# Nanobody substitutions against dihydroneopterin aldolase

The target is dihydroneopterin aldolase from Pseudomonadota: MAGHIGTIKMGRSLCQLITFVNKYAQNKAMPSTTKTDIVFIRDLIIEMSAGIYDHEKASNQRIIINITLDVECNAGKTISTINDVVSYEDITNTARQISLAKHYDLLEELAELLASACLENQRVHQVQIRIEKPDIITDVRTVGIEITRP

The starting nanobody, numbered sequentially rather than by an antibody scheme: QVQLVESGGGLVQAGGSLRLSCAASGATEGILTMTWFRQAPGKEREFVAAVRWSRGTTTYLPSVKGRFTISRDNAKNTVYLQMSSLKPEDTAVYYCGGALGPTATRESDVDYWGQGTQVTVSS

Backbone model:
Amino acid sequence: MAGHIGTIKMGRSLCQLITFVNKYAQNKAMPSTTKTDIVFIRDLIIEMSAGIYDHEKASNQRIIINITLDVECNAGKTISTINDVVSYEDITNTARQISLAKHYDLLEELAELLASACLENQRVHQVQIRIEKPDIITDVRTVGIEITRP
Amino acid sequence: QVQLVESGGGLVQAGGSLRLSCAASGATEGILTMTWFRQAPGKEREFVAAVRWSRGTTTYLPSVKGRFTISRDNAKNTVYLQMSSLKPEDTAVYYCGGALGPTATRESDVDYWGQGTQVTVSS
Repeated sequence: MAGHIGTIKMGRSLCQLITFVNKYAQNKAMPSTTKTDIVFIRDLIIEMSAGIYDHEKASNQRIIINITLDVECNAGKTISTINDVVSYEDITNTARQISLAKHYDLLEELAELLASACLENQRVHQVQIRIEKPDIITDVRTVGIEITRP
Repeated sequence: QVQLVESGGGLVQAGGSLRLSCAASGATEGILTMTWFRQAPGKEREFVAAVRWSRGTTTYLPSVKGRFTISRDNAKNTVYLQMSSLKPEDTAVYYCGGALGPTATRESDVDYWGQGTQVTVSS
């Protein structure tokens, strides 16, 4: 999968360990103990216009969006302002507006726009976007794409 | 459902200044980048300047860099183009645009357009 660059093994119990050996060790600026927290939106349901088939262009369909953000960890820090946290409400509102803004022939385009929007906040280190068309193929629970950026 | 309304155009002498405004309203939360384009008579629409809404990062057409400044006012949901040292070749209809993505330097990047405002620079 060509979009799978620099993948860090998530779920290895601890993000803190997966980064350090990195081919980016020559940078020296990347501490191997960087911790992240997870901010997430689960199963955002949007009736929207997506797909290349005529029936998809003629009417909206149910789309399910999942967003997972690895954000800069606040452990051991004084949290003193709203700017110190990542707002899942803001992300949800932005995702809704992007999704409803136009017709998307390809879910990949929507996914890239959602990822770009999430990464505008510099405290977001990585985002995973999953977009599903659960109603489009008979006898399949769901189909879709999932991307991780950067 | 997004509306972009430009204002501030007009007639100005070469060497003069104008400030264009673009007020955004409606469902604007998805707009990542605001941009200005211009179109002179008989020519294609040309990128002028862009600003990333939250980061503030700016990009300029080389021929206007140093003379034009794009800026934003979050409280007024408004983007400005301050134009200085104007030349007759700056004469055009100036269009405000909004893009859902981080790039807004080509027409195809722009998802929403304003109606345009005329700028005329006389010799």

All structures and binding changes here are computed predictions, not laboratory measurements.

## CDR1 and CDR3 against the target's helices

Problem: Binder G30, in CDR1, grazes target T94, Q97 and I98. What happens to binding if we go with G30N?

Solution: Predicted binding gets much weaker, and the variant cannot be placed reliably on the target. Asparagine may be too large or too polar for this spot.

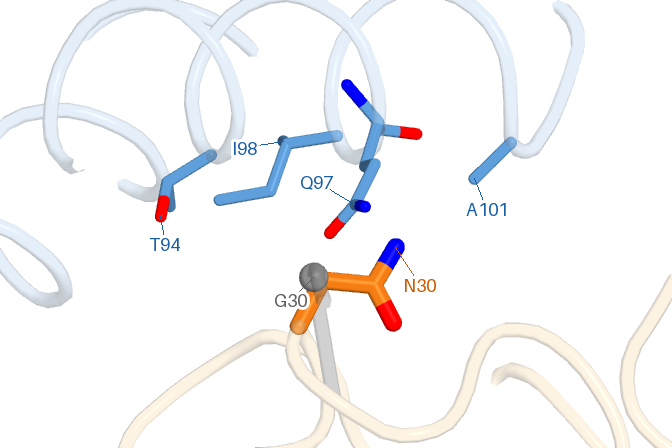
G30N near target T94, Q97, I98 and A101, with the old residue in gray, the new one in orange and the target's residues in blue. Dashes in these pictures mark polar contacts in a single prediction; the text counts only contacts that most of the models share.

Problem: Binder P102, in CDR3, rests against target S116. Would you tag the P102T variant as better, worse or a tie?

Solution: Far worse, by prediction, and no dependable bound arrangement emerges. The proline ring probably provides both a contact surface and a backbone constraint that threonine cannot reproduce.

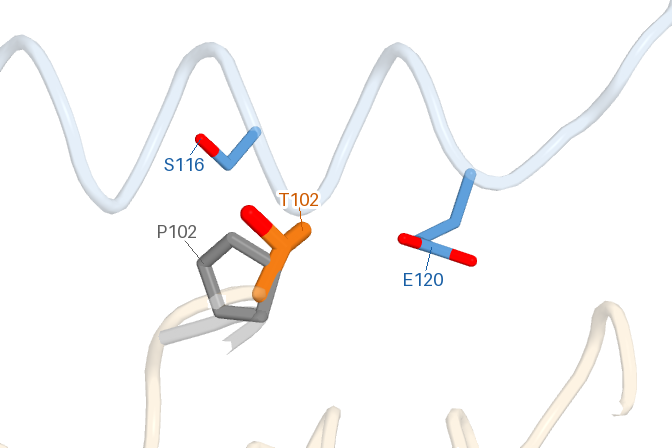
P102T beside target S116 and E120.

Problem: Binder G101, also in CDR3, just reaches target L113. Does the G101L variant gain or lose affinity compared with the working design?

Solution: It loses a great deal of predicted affinity, and its placement becomes uncertain. The loop may need glycine's backbone freedom, or it may have no room for leucine.

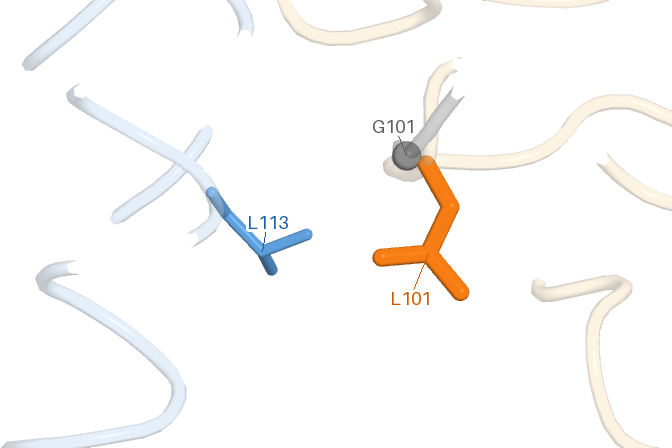
G101L near target L113, with the variant overlaid on the earlier design's pose.

## CDR2 and target E120

Problem: Binder R55 lies against target E120, forms a salt bridge with it and hydrogen-bonds to the backbone of target L119. What's the binding verdict on R55T?

Solution: Unfavorable, with weaker predicted binding. Threonine only brushes E120. Being neutral, it cannot form the salt bridge, and it is probably too short to reach the L119 backbone.

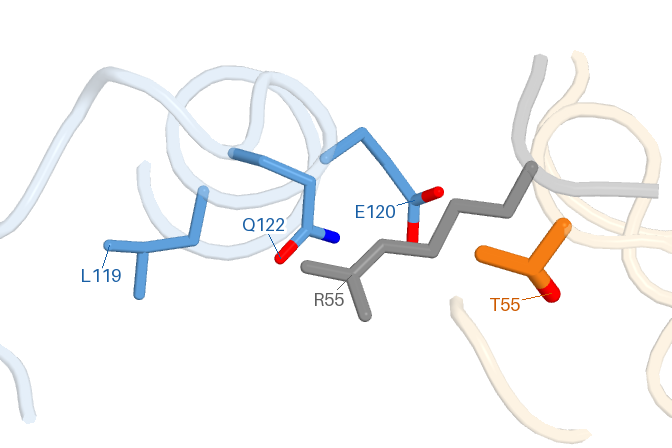
R55T with target L119, E120 and Q122.

Problem: Binder R52 also forms a salt bridge with target E120. Consider R52M. Does it raise, lower or preserve binding?

Solution: It sharply lowers predicted binding, leaving no trustworthy model of the complex. Methionine keeps much of arginine's length, which suggests that the charged tip is what matters.

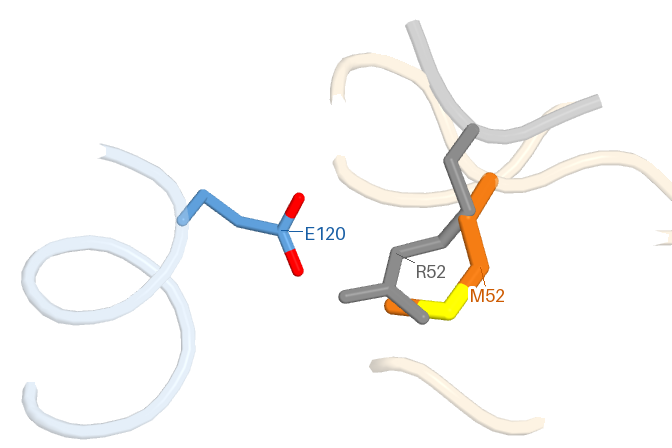
R52M beside target E120.

## Around target Q97, K102 and E120

Problem: The working design still has G30, lightly touching target T94, Q97 and I98. What would you expect G30L to do to binding strength, if anything?

Solution: Weaken it, according to the prediction. Leucine settles against Q97, but binder R55 loses its packing against target E120, as does binder L100 against target A101. Binder D111 also ends up near the like-charged target E109. Bulk here seems to disturb the fit elsewhere.

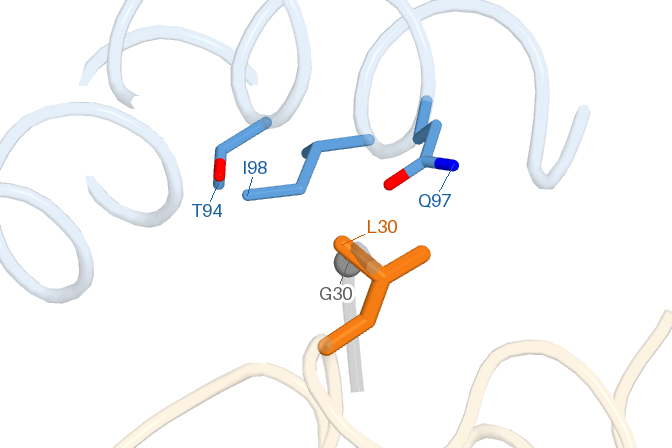
G30L with target T94, Q97 and I98.

Problem: Binder D111, in CDR3, forms a salt bridge with target K102. What happens to binding with D111Y?

Solution: Modelled binding gets weaker. Tyrosine lies against target A101 and K102 and hydrogen-bonds to the A101 backbone. Despite these contacts, a large, rigid ring may be an awkward replacement for the charge pair.

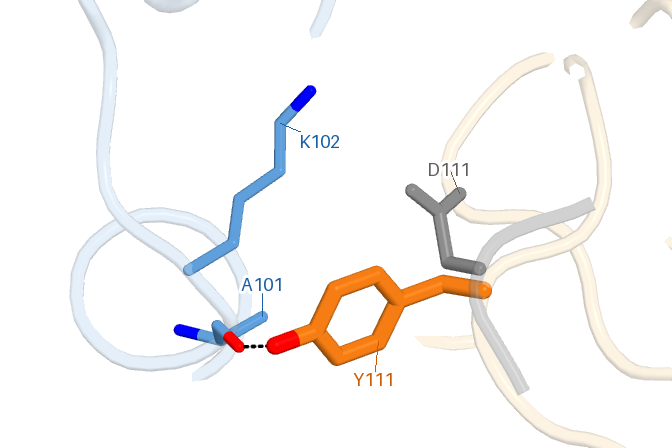
D111Y beside target A101 and K102.

Problem: Return to binder R52 and its salt bridge with target E120. Which tag fits R52D: better, worse or tie?

Solution: The prediction is worse by a wide margin, with no reliable binding position. Aspartate is short and would probably repel E120. Together with R52M, this points to a need for positive charge. The starting sequence remains the working design.

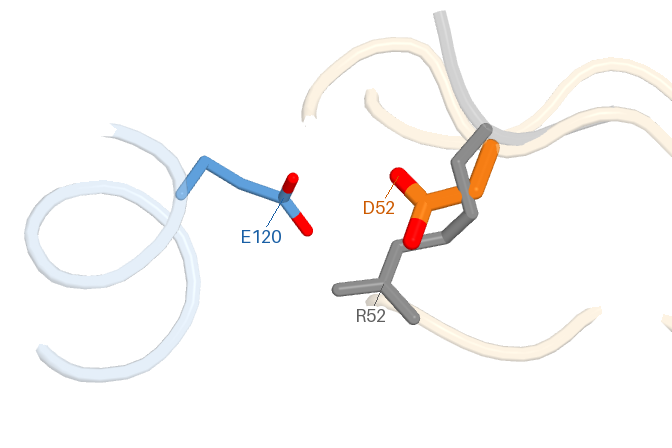
R52D near target E120, with the variant overlaid on the earlier design's pose.

Problem: Binder G30 offers target T94, Q97 and I98 only glancing contact. Does the G30A variant gain or lose affinity, and why?

Solution: It gains predicted affinity and becomes the working design. Alanine nestles against Q97 and I98, and its backbone hydrogen-bonds to Q97. Neighboring binder E29 gains hydrogen bonds to Q97 too. A methyl group likely fills a small space that suits neither asparagine nor leucine.

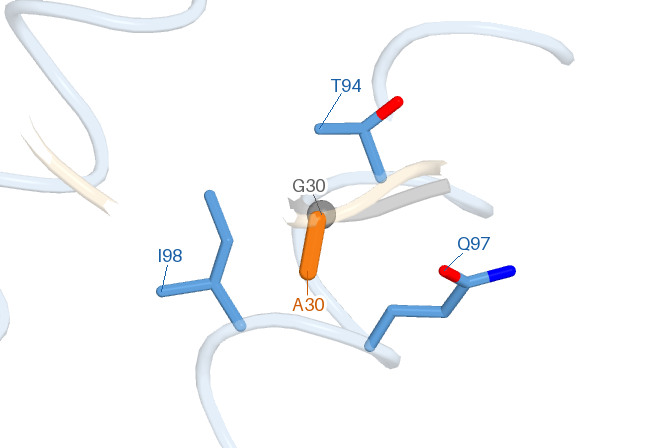
G30A with target T94, Q97 and I98.

## The flanks of CDR3 and CDR1

Problem: Binder Y112, in CDR3, skims target A101. What's the verdict on Y112F?

Solution: Favorable, with stronger predicted binding, so Y112F joins G30A in the working design. Phenylalanine still only skims A101, and binder E29 loses a hydrogen bond to target Q97 while keeping the one from its backbone. The contacts do not explain why removing the hydroxyl helps.

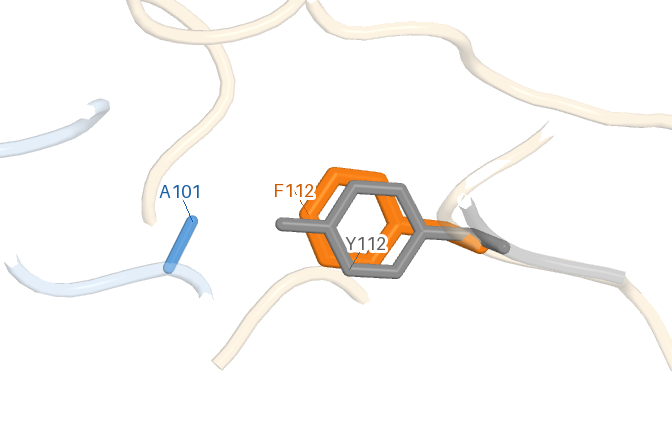
Y112F near target A101.

Problem: Binder E29 leans on target Q97 and hydrogen-bonds to it through the binder's backbone. Consider E29L. Does it raise, lower or preserve binding?

Solution: It roughly preserves predicted binding and is not carried forward. The nanobody shifts, leucine finds no lasting contact, and binder A27 and A30 lose their hold on Q97. Meanwhile, binder I31 meets target Q97 and I98, and binder D111 presses against target K102. These gains may offset the losses.

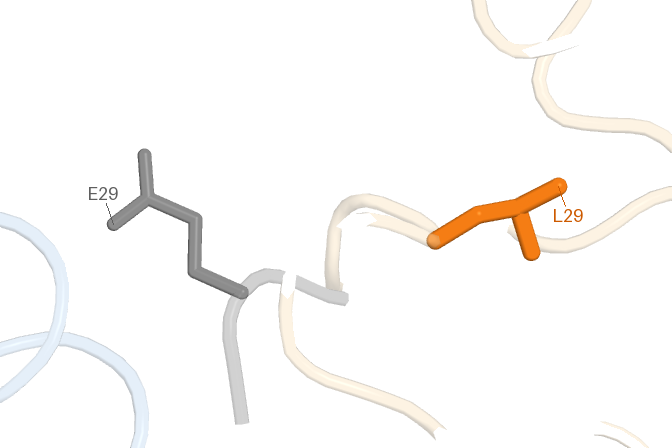
E29L, with the old binder overlaid on the new pose and no target residue close enough to draw.

Problem: Binder R106, in CDR3, has no consistent contact with the target. What, if anything, would you expect R106S to do?

Solution: Probably nothing, as computed binding is about the same. Serine also makes no stable contact, so this position likely lies outside the interface. The working design keeps R106.

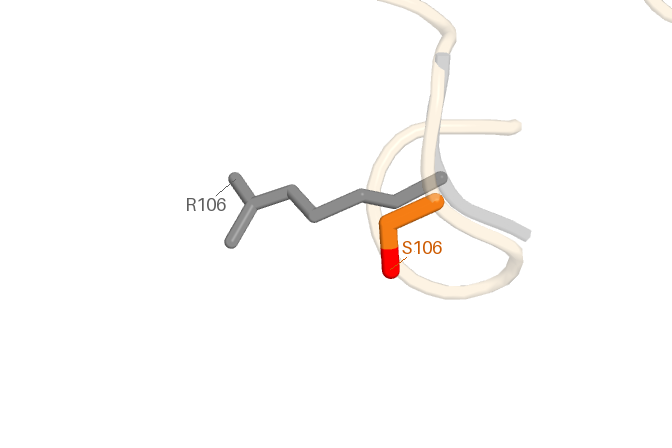
R106S, with no target residue near enough to show.

Problem: Binder D111 still pairs its charge with target K102. What happens to binding if we choose D111L?

Solution: Predicted binding is roughly unchanged, and D111 stays. Leucine sits against target A101 and K102, while binder R55 loses its salt bridge with target E120 and its hydrogen bond to that residue's backbone. Nonpolar packing may compensate, with leucine fitting more easily than tyrosine, although the two are tested in different working designs.

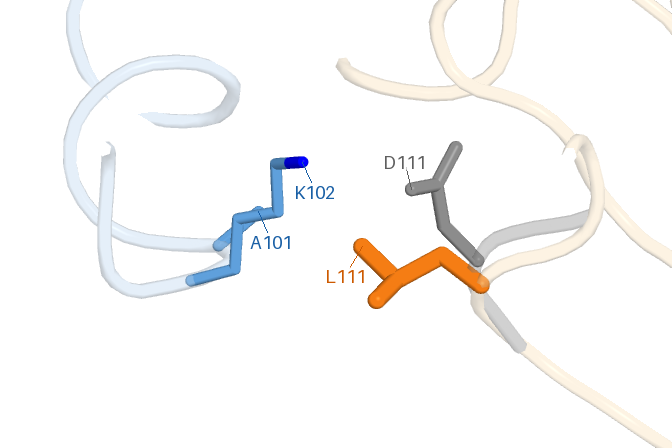
D111L beside target A101 and K102.

## CDR1 and CDR2 beside target Q97 and E120

Problem: Binder T28, in CDR1, makes faint contact with target Q97. Tag the T28S variant as better, worse or a tie.

Solution: Worse in the prediction, so T28 stays. Serine has no persistent target contact, and binder D111 comes close to the negatively charged target E109. Threonine's extra methyl group may help shape the loop.

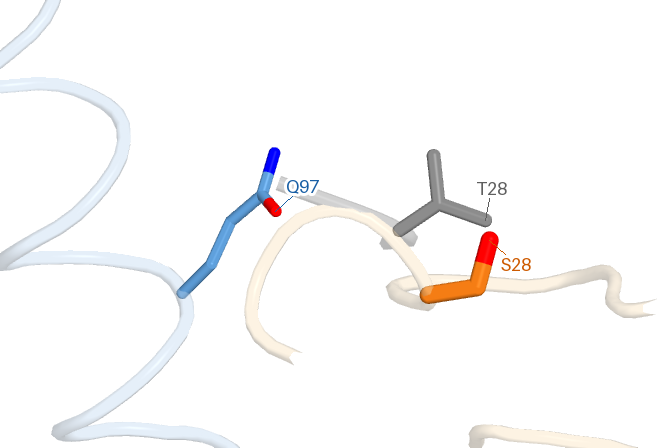
T28S near target Q97.

Problem: Binder A27, also in CDR1, rests on target Q97. Does the A27I variant gain or lose affinity relative to the working design?

Solution: It loses predicted affinity and is set aside. Isoleucine still rests on Q97, and binder E29 regains a hydrogen bond there. However, binder R55 loses its bond to the target E120 backbone, and binder D111 approaches target E109. The larger side chain may nudge the whole interface.

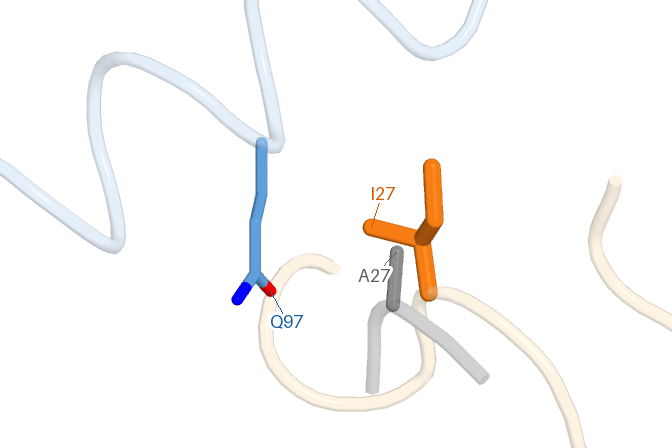
A27I beside target Q97.

Problem: Binder S54, in CDR2, hydrogen-bonds to target E120 in the starting design but only grazes it in the working design. What's the binding verdict on S54K?

Solution: Favorable. Predicted binding is stronger, and the substitution is kept. Lysine also only grazes E120, so direct contacts do not explain the gain. Longer-range attraction to the glutamate is one possibility.

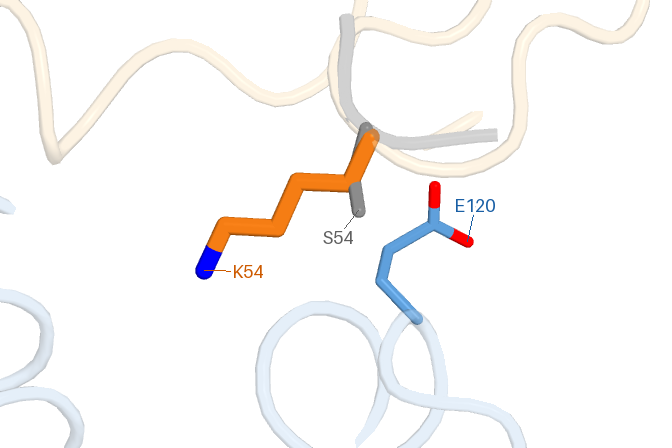
S54K near target E120.

## The whole interface

The best design is G30A+S54K+Y112F: QVQLVESGGGLVQAGGSLRLSCAASGATEAILTMTWFRQAPGKEREFVAAVRWKRGTTTYLPSVKGRFTISRDNAKNTVYLQMSSLKPEDTAVYYCGGALGPTATRESDVDFWGQGTQVTVSS

Its predicted binding is far better than that of the starting design, with moderate confidence in the modelled interface.

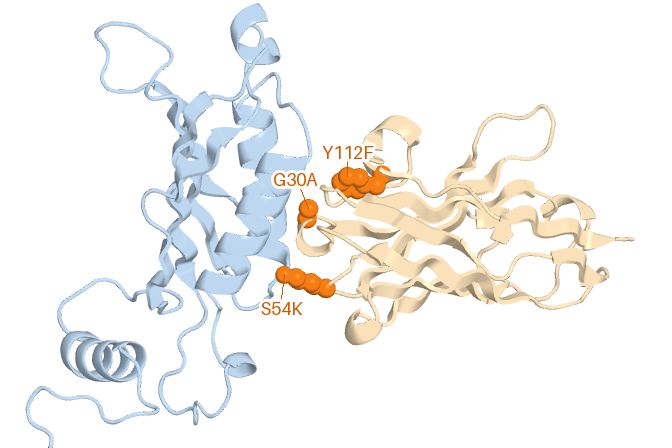
The final complex, with the target in pale blue, the binder in pale orange and the side chains of G30A+S54K+Y112F as orange spheres.

The predictions favor positive charge in CDR2 facing target E120. Binder R52 and R55 supply the salt bridges, with K54 nearby, while binder L32 in CDR1 lies against target S116 and E120. Around target Q97 and I98, they favor small alanines at binder positions 27 and 30 and threonine at 28, with the backbone at 29 and 30 hydrogen-bonding to Q97.

In CDR3, binder L100 covers target A101, K102 and L113. The predictions favor keeping binder G101 and P102 beside it, and phenylalanine over tyrosine at 112. Binder position 111 accepts aspartate or leucine opposite target K102, while 29 tolerates leucine and 106 tolerates serine.

On the binder, the predictions argue against removing either CDR2 arginine, replacing G101 or P102, trimming T28, placing tyrosine at 111, or going larger than alanine at 27 or 30.